Designing a minibinder against a viral DNA methyltransferase

The target was an N6 adenine-specific DNA methyltransferase of the N12 class from Lauvirus lau218, possibly just one domain of it. Its site was the exposed edge of a β-strand and the loops around it.

Target sequence: MSNTNRTLEPKTRKNNIVFTPPKLANFIAEIIEHKKYKTILDPAIGAGHLIEPYKKDKYILGGDKYDIGGGADEFILNDIDAQEFNFSVEPDVIIMNPPFNGASGRRLFPEVFLKKIFDRYGYDKPVIMITGDNFLNNTRLSSKRRSWIKEKNIQITSIITLPLDVFEGVQFNTQVLFFNIDGIKPHYMY

Starting binder, 66 residues: MEKKKKWIAIKYSNGSFAIFDYFVADQDELKEAIDKSKEKAAEKYPDEKDSTVVLSNQPLKEESLR

Predicted starting complex, target first:
Amino acid sequence: MSNTNRTLEPKTRKNNIVFTPPKLANFIAEIIEHKKYKTILDPAIGAGHLIEPYKKDKYILGGDKYDIGGGADEFILNDIDAQEFNFSVEPDVIIMNPPFNGASGRRLFPEVFLKKIFDRYGYDKPVIMITGDNFLNNTRLSSKRRSWIKEKNIQITSIITLPLDVFEGVQFNTQVLFFNIDGIKPHYMY
Amino acid sequence: MEKKKKWIAIKYSNGSFAIFDYFVADQDELKEAIDKSKEKAAEKYPDEKDSTVVLSNQPLKEESLR
Repeated sequence: MSNTNRTLEPKTRKNNIVFTPPKLANFIAEIIEHKKYKTILDPAIGAGHLIEPYKKDKYILGGDKYDIGGGADEFILNDIDAQEFNFSVEPDVIIMNPPFNGASGRRLFPEVFLKKIFDRYGYDKPVIMITGDNFLNNTRLSSKRRSWIKEKNIQITSIITLPLDVFEGVQFNTQVLFFNIDGIKPHYMY
Repeated sequence: MEKKKKWIAIKYSNGSFAIFDYFVADQDELKEAIDKSKEKAAEKYPDEKDSTVVLSNQPLKEESLR
């Protein structure tokens, strides 16, 4: 039997984790309210700020390499490279704010997360991702990502333009990308 | 489908937790294992309410749950 009530390691909010402002999380939730999604996955759940609007009445699936109390109903503690998404149910939508920085080497975390999600759940899966504008624009790798999106017939169905100061410590433009979610405006200004 | 070992922890907001393991073949068996784990954890911590189910394909270490 387990004989200890030790707590998890102290949580940190400065360990390359970018927290989603509550107003932005609510803005996203209002856009998709009419879709009536029931189960939501955040594979980089952190403290759960992005999925806070859904916690009262939705089933929350979470993943992260750290467990800092994101409030998921099911949580898988794992690094994204080893993540298999072995949840008891399939999410209706994935909503995530992956780390903005690159993974070790030449990988970009938003790309790593997005590819694993689509490989696991299909290339028509509804996904909402917060990322830097360098994901789709202004770099040679962003051109490859656009080509991959076209090749896989992934639909970018909406974009939210975010002001520069929306995230503390972020010095580049960010956006919210909506994949495979129709019935919403093609663009929003936050 | 072959059965694979899964580690399941039930963790409460006050830091209390219980760890279980099962061999499961599919999502139906995983759901049953989760339900069983919740029941056993509730027997151990009858005054606790809200819990998080922690799933792992690797052994769960107590320090990861603290």

All structures and binding effects here were predicted by computation, and none was measured.

At the start, the binder's third strand paired with the target's edge, while its first helix met a neighbouring loop. Each variant was made from the baseline, meaning the best design so far, and compared with it.

We begin with Leu55→Phe, in the binder's third strand. The leucine shared a backbone hydrogen bond with target Phe75 and packed against Ile76. There was reason to expect weaker binding from this edit. No reliable complex emerged, perhaps because the ring fitted poorly where the strands met.

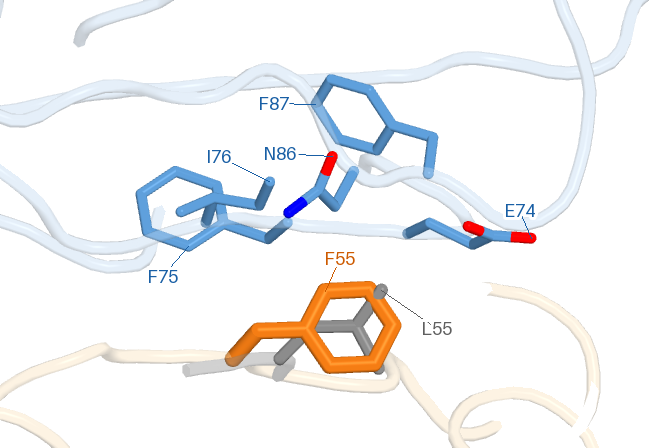
Leu55→Phe near target Phe75 and Ile76, with the old side chain gray, the new one orange and target residues blue. These views use one predicted model apiece and draw its polar contacts as dashes; the text counts only contacts that most of the models share.

Next door, Val54→Ile lengthened a side chain that rested on target Phe75. This variant was predicted to be the weaker binder. Its placement was uncertain, hinting that even one extra carbon was hard to accommodate.

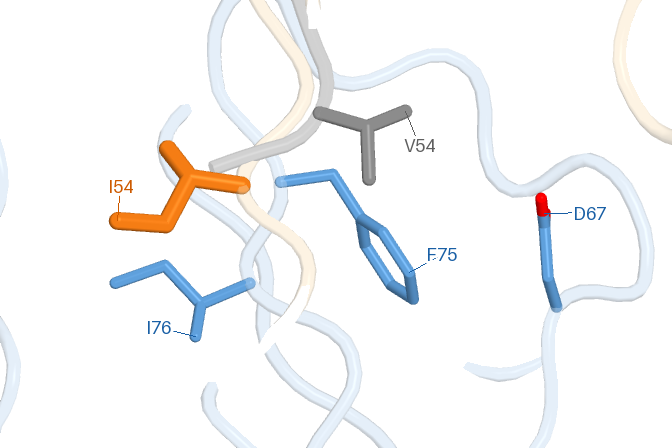
Val54→Ile near target Asp67, Phe75 and Ile76.

Ile34→Phe changed a helix residue that only grazed target Glu74 and Ser88. Relative to the baseline, it left the modelled association about the same. The ring packed on both residues and the binder shifted, bringing its Lys6 into a salt bridge with target Glu84 and its Leu30 and Leu55 against Asn86. More contacts brought no clear benefit, and the edit was not kept.

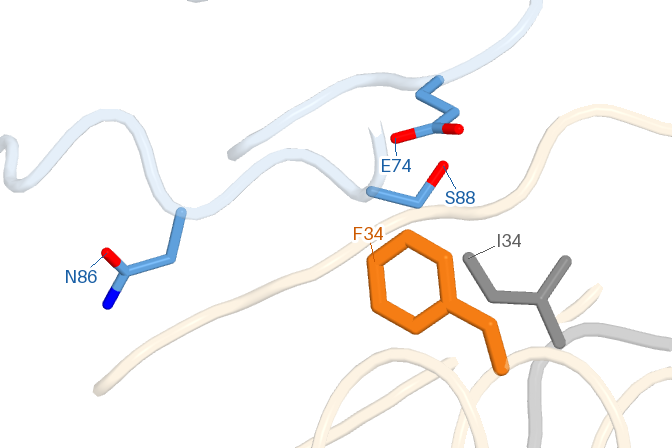
Ile34→Phe with target Glu74, Asn86 and Ser88.

Val54→Thr returned to the valine on target Phe75. There was reason to expect that it weakened binding. No dependable pose was found. Threonine has nearly valine's shape, so a hydroxyl may have been a poor substitute for a methyl against the aromatic ring.

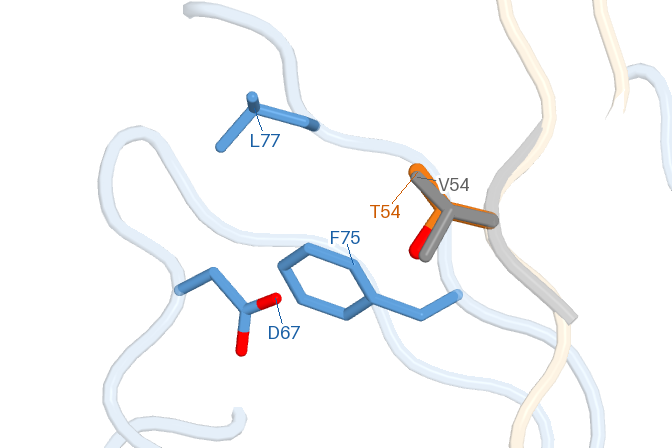
Val54→Thr beside target Asp67, Phe75 and Leu77.

In Phe17→Lys + Thr52→Leu + Val54→Asp, the old phenylalanine brushed target Thr4, the threonine hydrogen-bonded to the backbone of Ala72, and the valine lay on Phe75. The variant came out as the weaker predicted binder, with no settled pose. Losing the threonine hydroxyl or placing a charge against Phe75 could each have hurt, but the edits could not be separated.

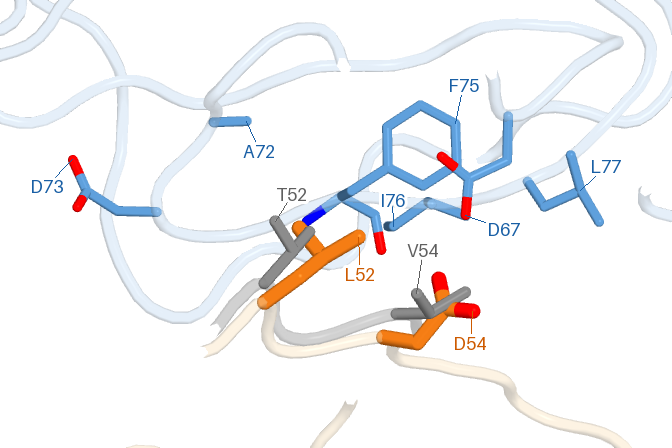
Thr52→Leu and Val54→Asp near target Ala72, Asp73 and Phe75.

Ser16→Val + Phe17→Leu + Leu55→Val altered a serine with no steady partner, the phenylalanine near target Thr4, and the leucine on Phe75 and Ile76. Together they weakened the computed association, and the binder could not be placed reliably. Valine might have been too short to pack as leucine had, though the other edits shared the suspicion.

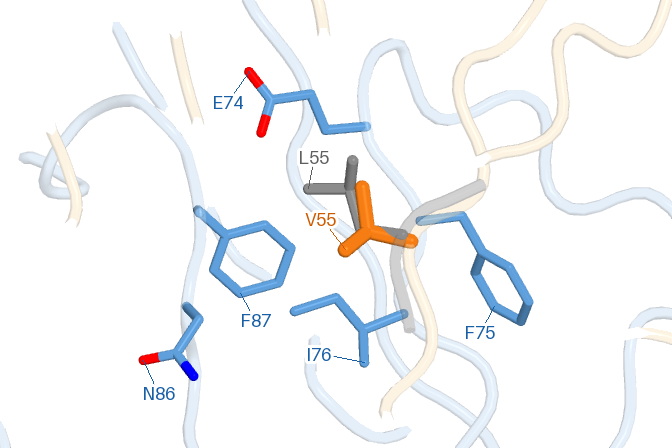
Leu55→Val near target Glu74, Phe75 and Ile76.

Ser16→Met + Phe17→Leu + Arg66→His changed the same two second-strand positions, plus the terminal arginine that lay against target Thr4, Arg6 and Thr7. Weaker binding was to be expected here. The arrangement was again uncertain, so no contact could be blamed, although histidine lacks arginine's reach.

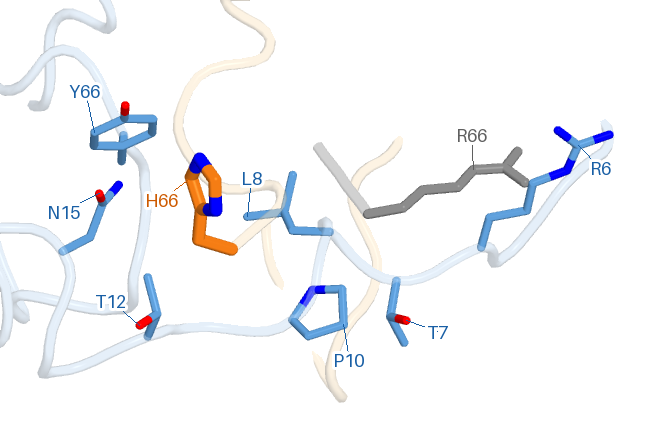
Arg66→His, overlaid on the earlier design's pose, near target Arg6, Thr7 and Leu8.

Leu30→Val + Tyr45→Asn + Val54→Met involved a helix leucine skimming target Asn86, Phe87 and Ser88, a loop tyrosine without a steady contact, and the valine on Phe75. This variant was the weaker binder in the prediction and had no trustworthy pose. The result fitted a need for a small nonpolar residue at 54, without isolating it.

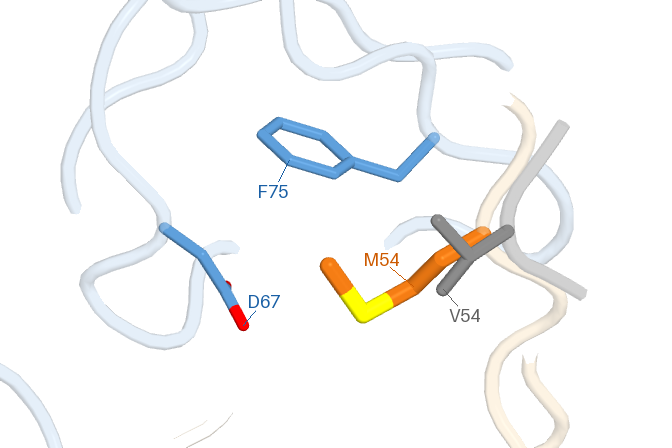
Val54→Met beside target Asp67 and Phe75.

Lys11→Asn, in the first strand, replaced a lysine that formed a salt bridge with target Asp67. Relative to the baseline, it greatly strengthened the predicted association. The asparagine hardly reached Asp67, but the binder shifted and its Leu55 gained packing on target Phe87. Possibly the long lysine had held the binder in a less favorable position, and the nonpolar contact was worth more than the charge pair. This became the baseline.

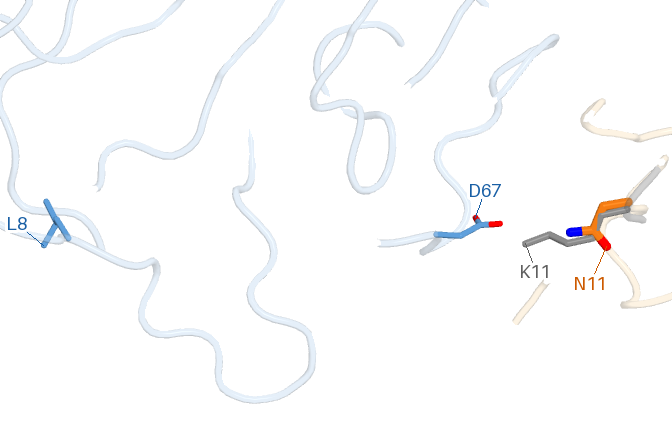
Lys11→Asn near target Leu8 and Asp67.

Ser64→Asp changed a tail residue in glancing contact with target Leu77. There was reason to expect stronger binding, and the edit was carried forward. The aspartate touched Leu77 just as lightly, while elsewhere binder Gln27 gained a hydrogen bond to target Glu90. That bond may have helped, but the local contacts did not explain how it arose.

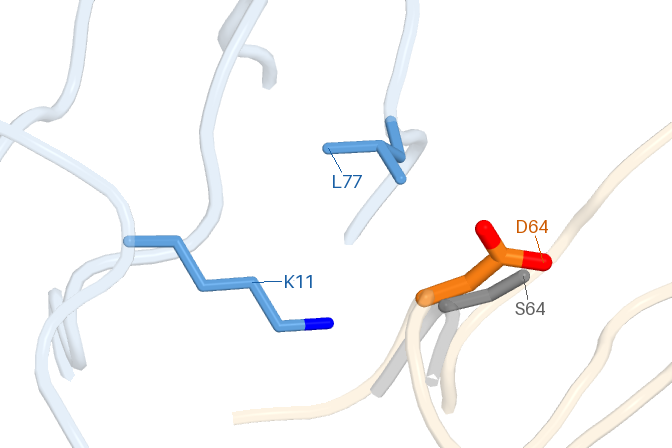
Ser64→Asp near target Lys11 and Leu77, with the old binder overlaid on the new pose.

Lys61→Asn altered a loop residue with no lasting target contact. The variant was predicted to be neither stronger nor weaker. The asparagine found no partner either, which probably explained the indifference, and the baseline stood.

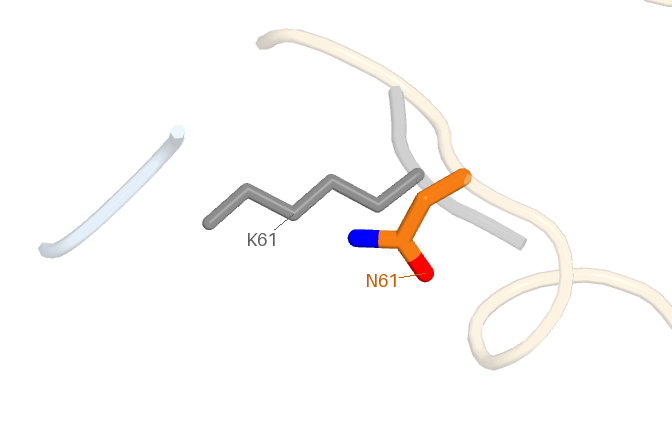
Lys61→Asn, with no target residue close enough to draw.

Asn11→Gln + Ile34→Leu + Asp64→Val changed three lightly engaged residues, the first near target Arg6 and Asp67, the second near Glu74 and Ser88, and the third near Leu77. The combination sharply weakened the modelled association and left no credible pose. It replaced both residues gained earlier, a plausible cause, though Leu34 could also have contributed.

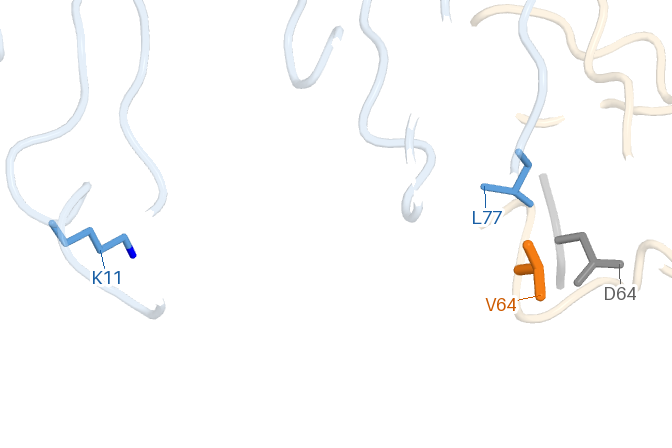
Asp64→Val near target Lys11 and Leu77.

Leu65→Glu changed a tail residue whose backbone hydrogen-bonded to target Arg6. There was reason to expect much weaker binding. The glutamate held no steady contact, and the binder moved, losing the bond from its Gln27 to target Glu90 and the packing of its Arg66 on Gly69. The leucine may have helped position the tail, even though its visible contact ran through the backbone.

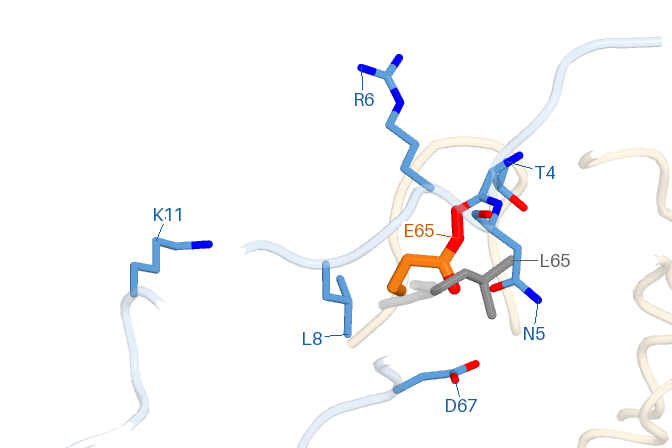
Leu65→Glu near target Asn5, Arg6 and Leu8.

Then came Ser16→Asn + Phe17→Tyr + Gln27→Glu. In this baseline, the serine hydrogen-bonded to target Asn5 and the phenylalanine packed on Arg6. The glutamine hydrogen-bonded to Glu90 and the Phe87 backbone, and lay against Ser88 and Val89. The variant was by far the weaker predicted binder. The pose shifted, positions 16 and 17 disengaged, and Glu27 traded the glutamine's contacts for a salt bridge with target Arg120. A carboxylate cannot donate hydrogen bonds as an amide does and would repel Glu90, which may account for part of the loss.

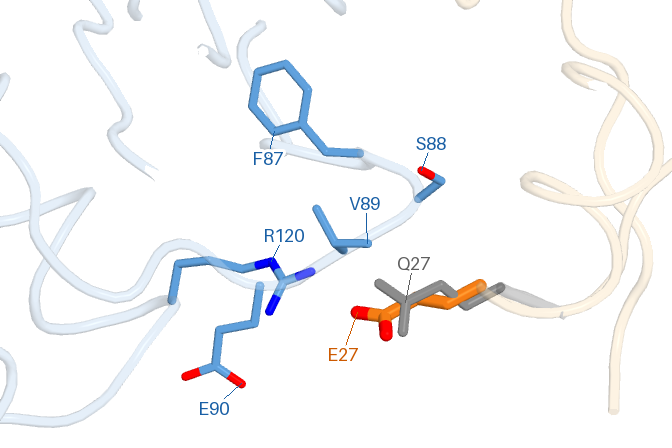
Gln27→Glu with target Phe87, Ser88, Glu90 and Arg120.

In Lys6→Val + Asn57→Asp + Lys61→Asn, the first lysine grazed target Asn86, the asparagine by now only grazed Glu84 and Asn86, and the second lysine had no steady partner. These edits strengthened the computed association, and all were kept. None of the new residues held a steady contact, but the binder shifted and its Ile34 packed on target Glu74, suggesting an indirect benefit. Lys61→Asn alone had made no clear difference, which pointed toward the other edits without distinguishing between them.

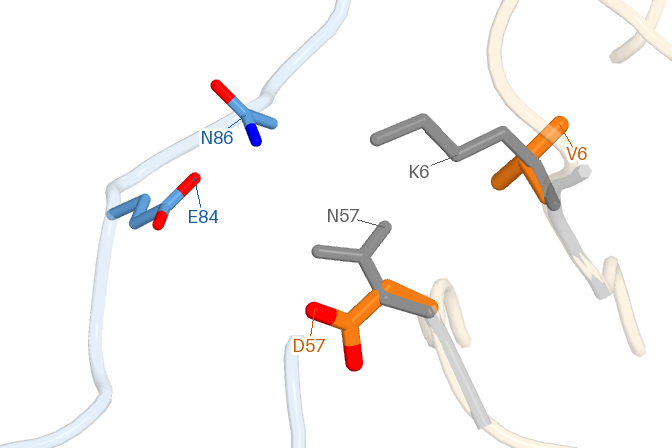
Asn57→Asp and Lys6→Val with target Glu84 and Asn86.

Leu30→Asn changed a helix residue now packed on target Phe87 and Ser88. There was reason to expect far weaker binding. The asparagine lay against Asn86 and hydrogen-bonded to its backbone. Binder Lys4 gained a salt bridge with target Glu84, and Leu55 a backbone bond with Leu77. However, binder Ile34 moved from Glu74 to Ser88, and Gln27 lost its hold on Ser88 and Glu90. The new polar contacts apparently could not replace the leucine's seating of the helix.

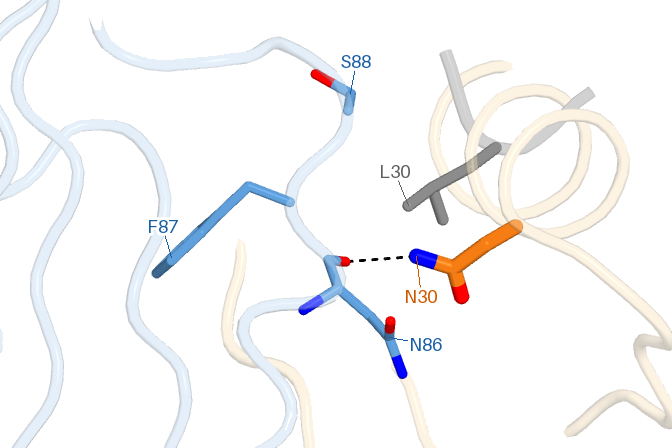
Leu30→Asn with target Asn86, Phe87 and Ser88.

The best design therefore carried Lys6→Val + Lys11→Asn + Asn57→Asp + Lys61→Asn + Ser64→Asp. It was predicted to bind far better than the start, with a confidently modelled interface.

Final sequence: MEKKKVWIAINYSNGSFAIFDYFVADQDELKEAIDKSKEKAAEKYPDEKDSTVVLSDQPLNEEDLR

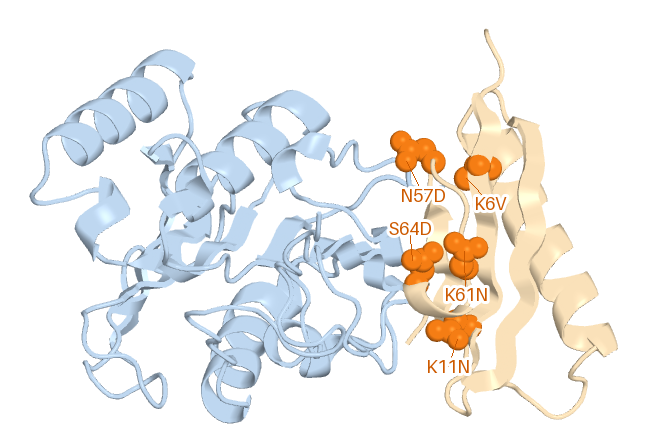
The final complex, with the target pale blue, the binder pale orange and side chains that differ from the start as orange spheres.

For this target, the predictions favored a paired strand supported by a helix. On the binder's strand, Thr52 hydrogen-bonded to the backbone of target Ala72, Val53 paired with Asp73 and Phe75, and Leu55 paired with Phe75 while packing on Glu74, Ile76 and Phe87. Leucine was preferred at 55 and small, nonpolar valine at 54, although alternatives were tried only in the starting design and Val54 was not among the final main contacts.

On the binder's helix, the predictions favored a neutral amide at 27, bonded to target Glu90 and the Phe87 backbone, and a nonpolar leucine at 30 against Phe87 and Ser88. Binder Lys31 and Ile34 added packing on target Ser88 and Glu74, respectively, and Arg66 in the tail rested on Gly69. At the margins, the preferred choices were asparagine at 11, aspartate at 64 and leucine at 65.

The models argued against larger or polar residues at 54, an aromatic ring at 55, asparagine at 30, and glutamate at 65 and probably at 27. They also argued against chasing salt bridges, since the largest predicted gain came with giving one up.